Student: The target is a Fido domain-containing protein from unclassified Candidatus Peregrinibacteria: MWWWQRGESEVSDYNVTYSKRVYKDAHVMAAYPASSLITDQEFCKALGHIQGEFLAIHPFREGNARTIKLVTNLIAVQTGRLPLAYDSSDEGRNRYIEAAKAAMLKEYDLMIALVKGALNASRPS

The starting design is a three-helix minibinder: MTDEEVRRIFREIGPIVAGDPRALRILDELVEVYDHPEVDEEKFGRVLEQLKEYLAEAEEARRA

Modelled complex:
């Protein structure tokens, strides 16, 4: 809990806010997550769903794709993986756009496949 | 509706990063930017740069 040790009032505010947003039931949440992301199949399904929903919600005015790609990379490294290697070519960008469009219709298979491709591309061999 | 869905997404991510205070702080700052997107544009850029730095360090450590 390194960040909560700054100034007392600042630490107290962050702890309360964080508990309400992320750890409302900390014991339940802390005990749950490892098994849902152990396998690559479960990992890719979870991240495809998370990414697709985020893009469909469009919470920021701009930078939504950049943001969620970085967040999925945060999840990847926290689960013992390298950062995902998303395809930055014109063809990769077009596939990403199509996957985001499909996710707006609650179809996540394209985004899951994209995450799987980025995961495979991140690995040395 | 949309606000609740964003909070749910962050609740799903939080436990994954709970063991790393730096990752938790970056995620919390991203949520703060979401709450105040128009006045915190500079903070948004800084949060994304912190995340990129974190990822570069983590990649270096895992390749070692």
């Amino acid at each position: 809990m390194w960040w909560w040790q700054r100034g007392e009032s600042e630490v107290s505010d962050y702890n309360v806010t964080y508990s309400k947003r992320v750890y409302k039931d900390a014991h339940v949440m802390a005990a749950y997550p490892a098994s849902s992301l152990i396998t690559d199949q479960e990992f890719c399904k979870a991240l495809g769903h998370i990414q697709g929903e985020f893009l469909a919600i469009h919470p920021f005015r701009e930078g939504n794709a950049r943001t969620i790609k970085l967040v999925t990379n945060l999840i990847a490294v926290q689960t013992g993986r390298l950062p995902l290697a998303y395809d930055s070519s014109d063809e990769g960008r077009n596939r990403y756009i199509e996957a985001a469009k499909a996710a707006m219709l609650k179809e996540y298979d394209l985004m899951i496949a994209l995450v799987k491709g980025a995961l495979n591309a991140s690995r040395p061999s | 509706m949309t606000d609740e869905e964003v909070r749910r997404i962050f609740r799903e991510i939080g436990p994954i990063v709970a063991g790393d205070p730096r990752a938790l702080r970056i995620l919390d700052e991203l949520v703060e930017v979401y709450d105040h997107p128009e006045v915190d544009e500079e903070k948004f850029g800084r949060v994304l740069e912190q995340l990129k730095e974190y990822l570069a360090e983590a990649e270096e450590a895992r390749r070692a």

Where does it sit?

Tutor: Against target helices bearing Glu53, Ile57, Arg66, Leu70, Leu74 and Gln78, and the loop containing Pro59 and Phe60. All structures and binding effects here are computed, with no experimental test.

Student: The binder's Val17, in helix 1, rests against target Leu74 and Gln78. What does Val17Glu do?

Tutor: Computed binding goes down sharply, and no reliable pose emerges. Burying a charge beside leucine is probably costly.

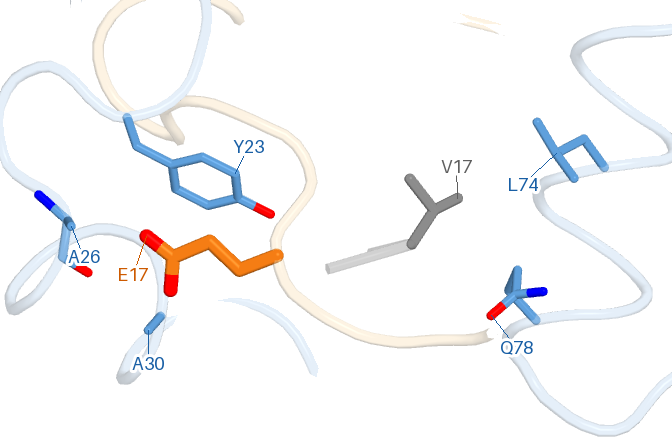
Val17Glu on the parent's pose near target Leu74 and Gln78, with the old side chain gray, the new orange and target residues blue. In every panel, a dashed line is a polar contact in that particular model; some don't hold up in repeat predictions, and the text doesn't count them.

Student: Arg8, in the same helix, forms a salt bridge with target Glu53. And Arg8Glu?

Tutor: It brings a large drop in computed binding, leaving the placement uncertain. An attraction has presumably become a repulsion.

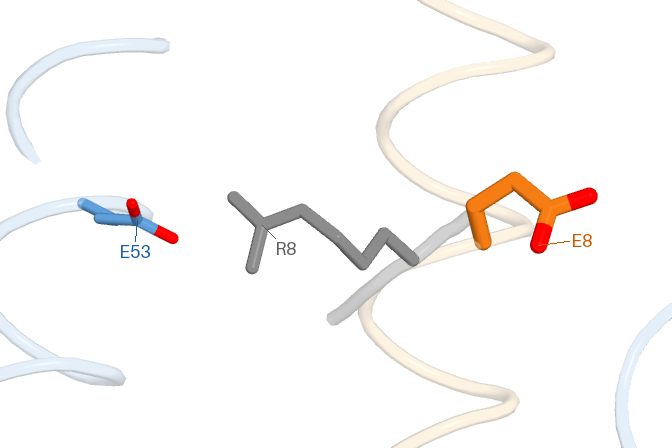
Arg8Glu on the parent's pose, with target Glu53.

Student: What about Glu59Val, where helix 3 meets target Pro83?

Tutor: Computed binding falls steeply, with no dependable pose. That one contact hardly explains it, though valine's branching may unsettle the helix.

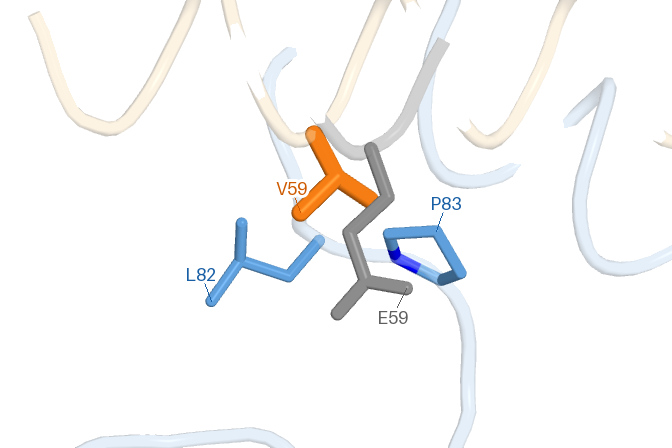
Glu59Val beside target Leu82 and Pro83.

Student: Tyr54 in helix 3 lies against target Leu74 and hydrogen-bonds to Gln78. How does Tyr54Thr fare?

Tutor: Again computed binding goes far down, and the complex is poorly defined. Threonine is likely too short to replace either the ring's packing or its hydroxyl's bond.

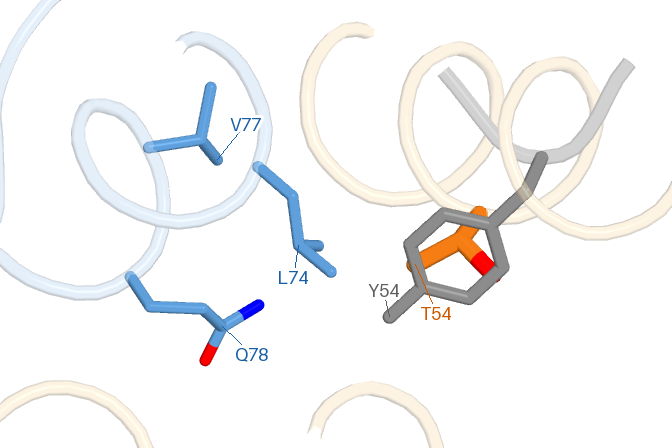
Tyr54Thr with target Leu74, Val77 and Gln78.

Student: Val31, in helix 2, has no consistent target contact. What happens with Val31Ala?

Tutor: Computed binding holds level. The binder shifts and alanine grazes target Trp3; apparently little depended on this valine. The parent sequence stays as it is.

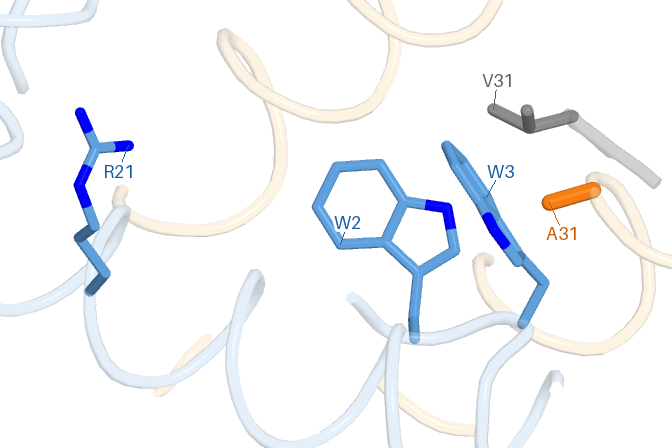
Val31Ala near target Trp2, Trp3 and Arg21.

Student: Leu51 in helix 3 nestles against target Leu70 and Leu74. Is Leu51Val any different?

Tutor: Computed binding drops a long way, with no convincing pose. Valine is also hydrophobic, but probably lacks the reach to fill this space.

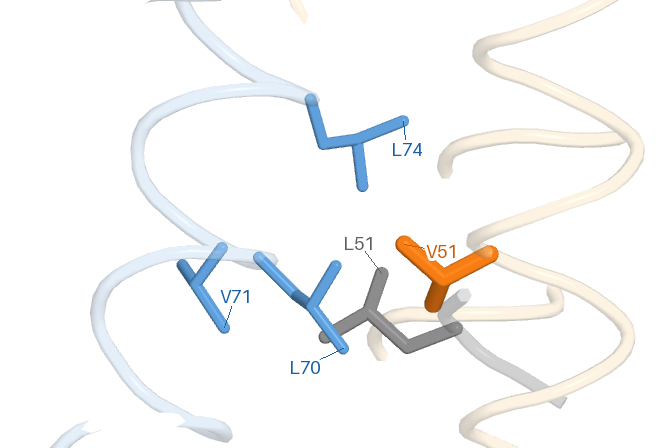
Leu51Val facing target Leu70, Val71 and Leu74.

Student: Its neighbor Lys52 leans on target Leu70. What comes of Lys52Glu?

Tutor: Computed binding goes up, and this candidate becomes the parent sequence. Glutamate keeps the Leu70 contact and adds a salt bridge to target Arg66, whose positive charge likely suits it better than lysine.

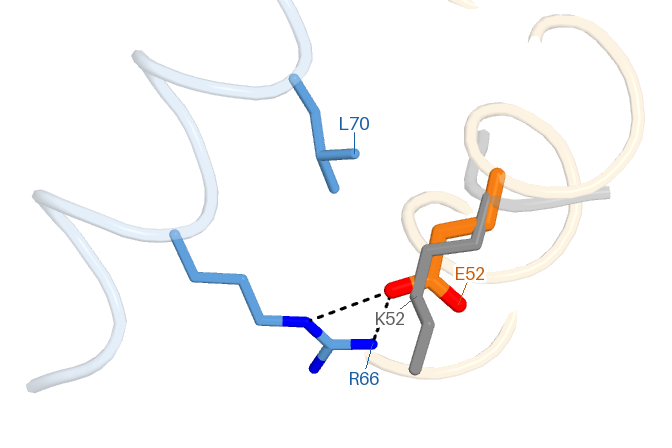
Lys52Glu with target Arg66 and Leu70.

Student: Back to Val17, against target Leu74 and Gln78: what about Val17Ser?

Tutor: Down goes computed binding. Serine makes no lasting contact and the binder moves: its Leu27 reaches target Leu74, but its Val6 and Ile9 lose packing. Together with the glutamate result, this suggests position 17 needs a nonpolar side chain.

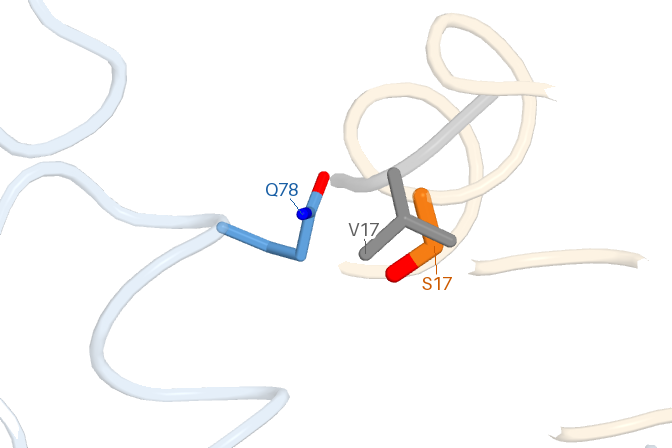
Val17Ser near target Gln78, with the old binder laid onto the new pose.

Student: Arg22, in helix 2, only brushes target Trp2. And Arg22Glu?

Tutor: Computed binding is essentially unchanged. The pose moves and glutamate has no regular partner, so this charge seems to matter little.

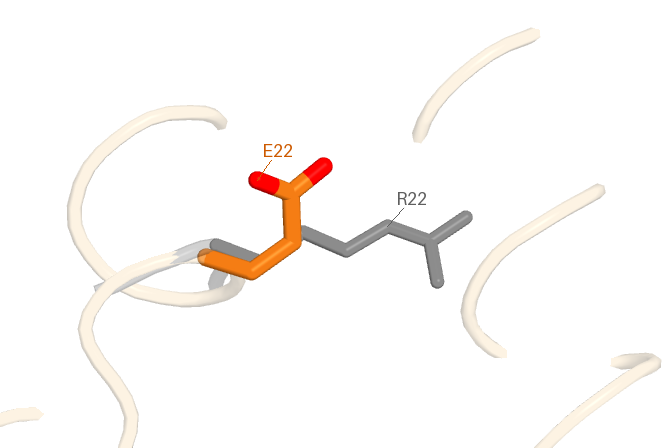
Arg22Glu, with the old binder laid onto the new pose and no target residue close enough to draw.

Student: Tyr34 in helix 2 covers target Pro59 and Phe60. What does Tyr34Leu give?

Tutor: About the same computed binding. Leucine keeps both contacts, so hydrophobic bulk may be enough here. The binder resettles, gaining some contacts and losing others, and the substitution isn't kept.

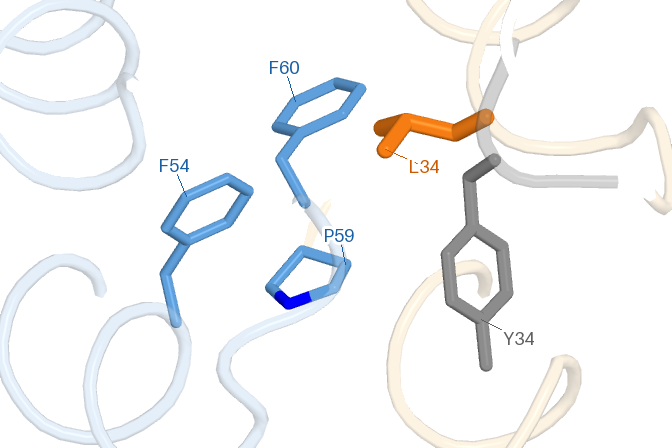
Tyr34Leu with target Phe54, Pro59 and Phe60.

Student: Pro15, in helix 1, makes no stable target contact. How about Pro15Glu?

Tutor: Computed binding rises, making this the parent sequence. Glutamate hydrogen-bonds to target Trp2 and Tyr23 and lies against Trp2. In the shifted pose, binder Arg7 reaches target Arg21 and Val22, while binder Glu41 loses its salt bridge to target Arg61. The gain could reflect the new contacts or the removal of proline, which strains helices.

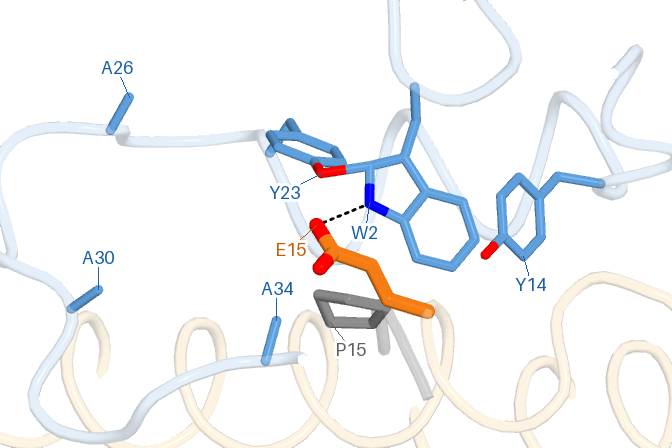
Pro15Glu among target Trp2, Tyr14 and Tyr23.

Student: Glu49 in helix 3 has no persistent partner on the target. What follows from Glu49Asp?

Tutor: Computed binding stays put, so it isn't adopted. Aspartate forms a salt bridge with target Arg66, perhaps adding little because binder Glu52 already pairs with that arginine.

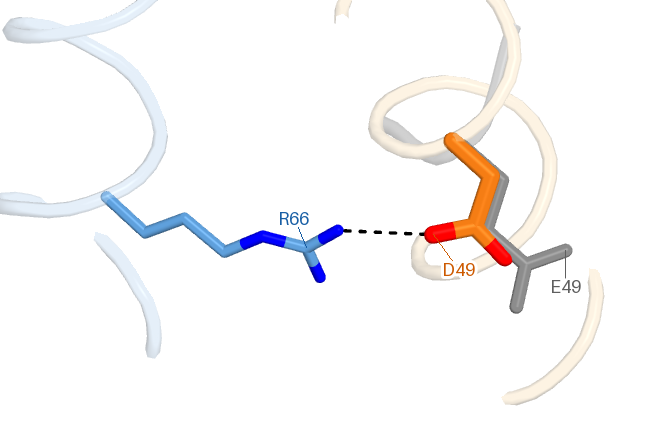
Glu49Asp beside target Arg66.

Student: Phe10, in helix 1, hydrogen-bonds through its backbone to target Tyr18. And Phe10Ala?

Tutor: There is a large fall in computed binding. The binder repositions, alanine meets target Trp4, and binder Val6 and Arg7 lose contacts. Alanine has the same backbone, so that bond alone doesn't explain it; the ring may support the binder's fold or seating.

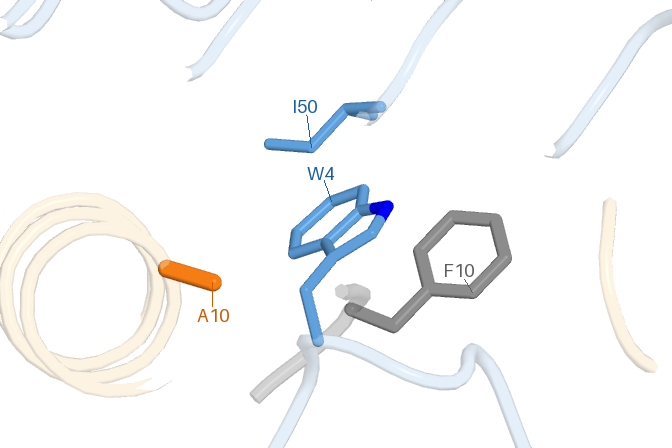
Phe10Ala near target Trp4 and Ile50, with the old binder laid onto the new pose.

Student: Glu5, early in helix 1, touches target Ile57. What does Glu5Arg do?

Tutor: Computed binding scarcely moves. Arginine keeps that contact and adds a salt bridge to target Glu53, possibly redundant with binder Arg8's. Glu5 stays.

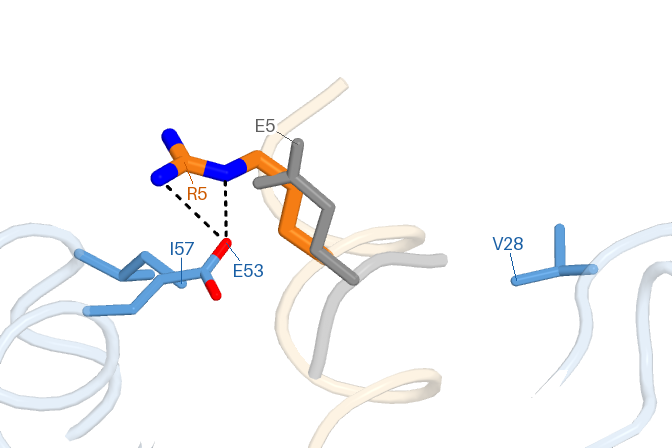
Glu5Arg with target Val28, Glu53 and Ile57.

Student: Asp35, in helix 2, has a salt bridge to target Arg21. What about Asp35Glu?

Tutor: It leaves computed binding where it was. Glutamate preserves the bridge and lies along Arg21, while binder Glu32 loses its packing there. Either acid seems to serve, and Asp35 remains.

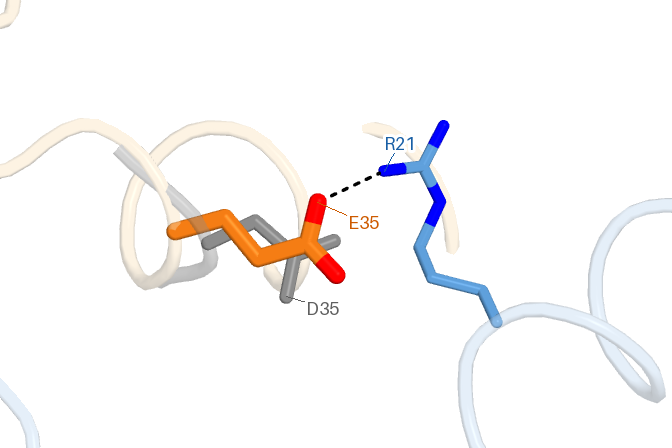
Asp35Glu beside target Arg21.

Student: Glu15 now hydrogen-bonds to target Trp2 and Tyr23. How does Glu15Ala compare?

Tutor: Computed binding is much the same, although alanine loses those bonds and merely skims target Ala30. So the earlier gain probably came more from removing proline than from glutamate's contacts. The parent sequence keeps Glu15.

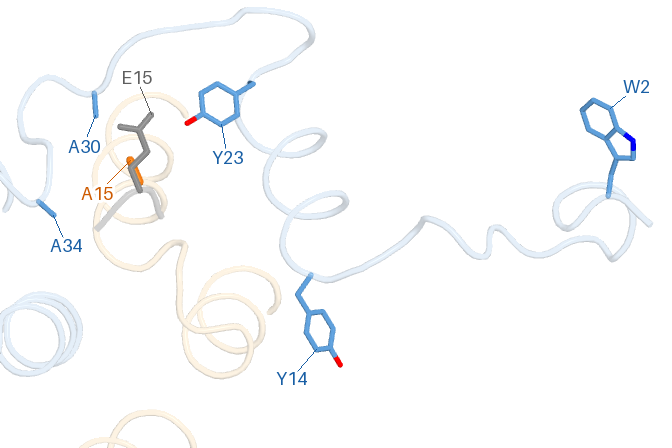
Glu15Ala near target Trp2, Tyr23 and Ala30.

Student: Arg62, late in helix 3, hydrogen-bonds to the backbone of target Val77 and Arg81 and touches Gly80 and Leu82. And Arg62Trp?

Tutor: No real change in computed binding. Tryptophan gives up those bonds but rests on target Leu82 and Pro124, which may compensate. Arg62 stays.

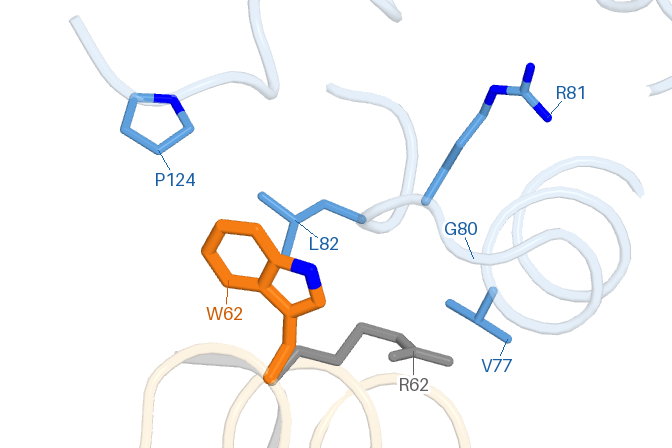
Arg62Trp with target Val77, Arg81, Leu82 and Pro124.

Student: Which design is best overall?

Tutor: Pro15Glu + Lys52Glu, with a confidently modeled interface and computed binding far above the start: MTDEEVRRIFREIGEIVAGDPRALRILDELVEVYDHPEVDEEKFGRVLEQLEEYLAEAEEARRA

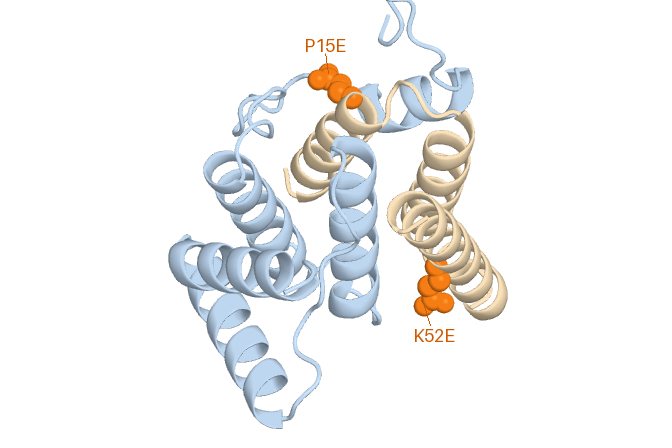
The final complex, with the target pale blue, the binder pale orange and the substituted side chains as orange spheres.

Student: What does this target want from a binder?

Tutor: The predictions favor hydrophobic cover around target Leu70 and Leu74, supplied by binder Val17, Leu51 and Tyr54, with the tyrosine also bonding to target Gln78. They favor opposite charges beside that patch: binder Arg8 for target Glu53, and binder Glu52 for target Arg66. Binder Phe10 and Glu59 are worth keeping, though the reasons are less clear.

There is latitude elsewhere on the binder: tyrosine or leucine at 34, either acid at 35, arginine or tryptophan at 62, and glutamate or alanine at 15. The predictions argue against proline at 15, polar residues at 17, shorter side chains at 51 and 54, and an acid at 8. A second salt bridge to an already paired target residue shows no computed benefit.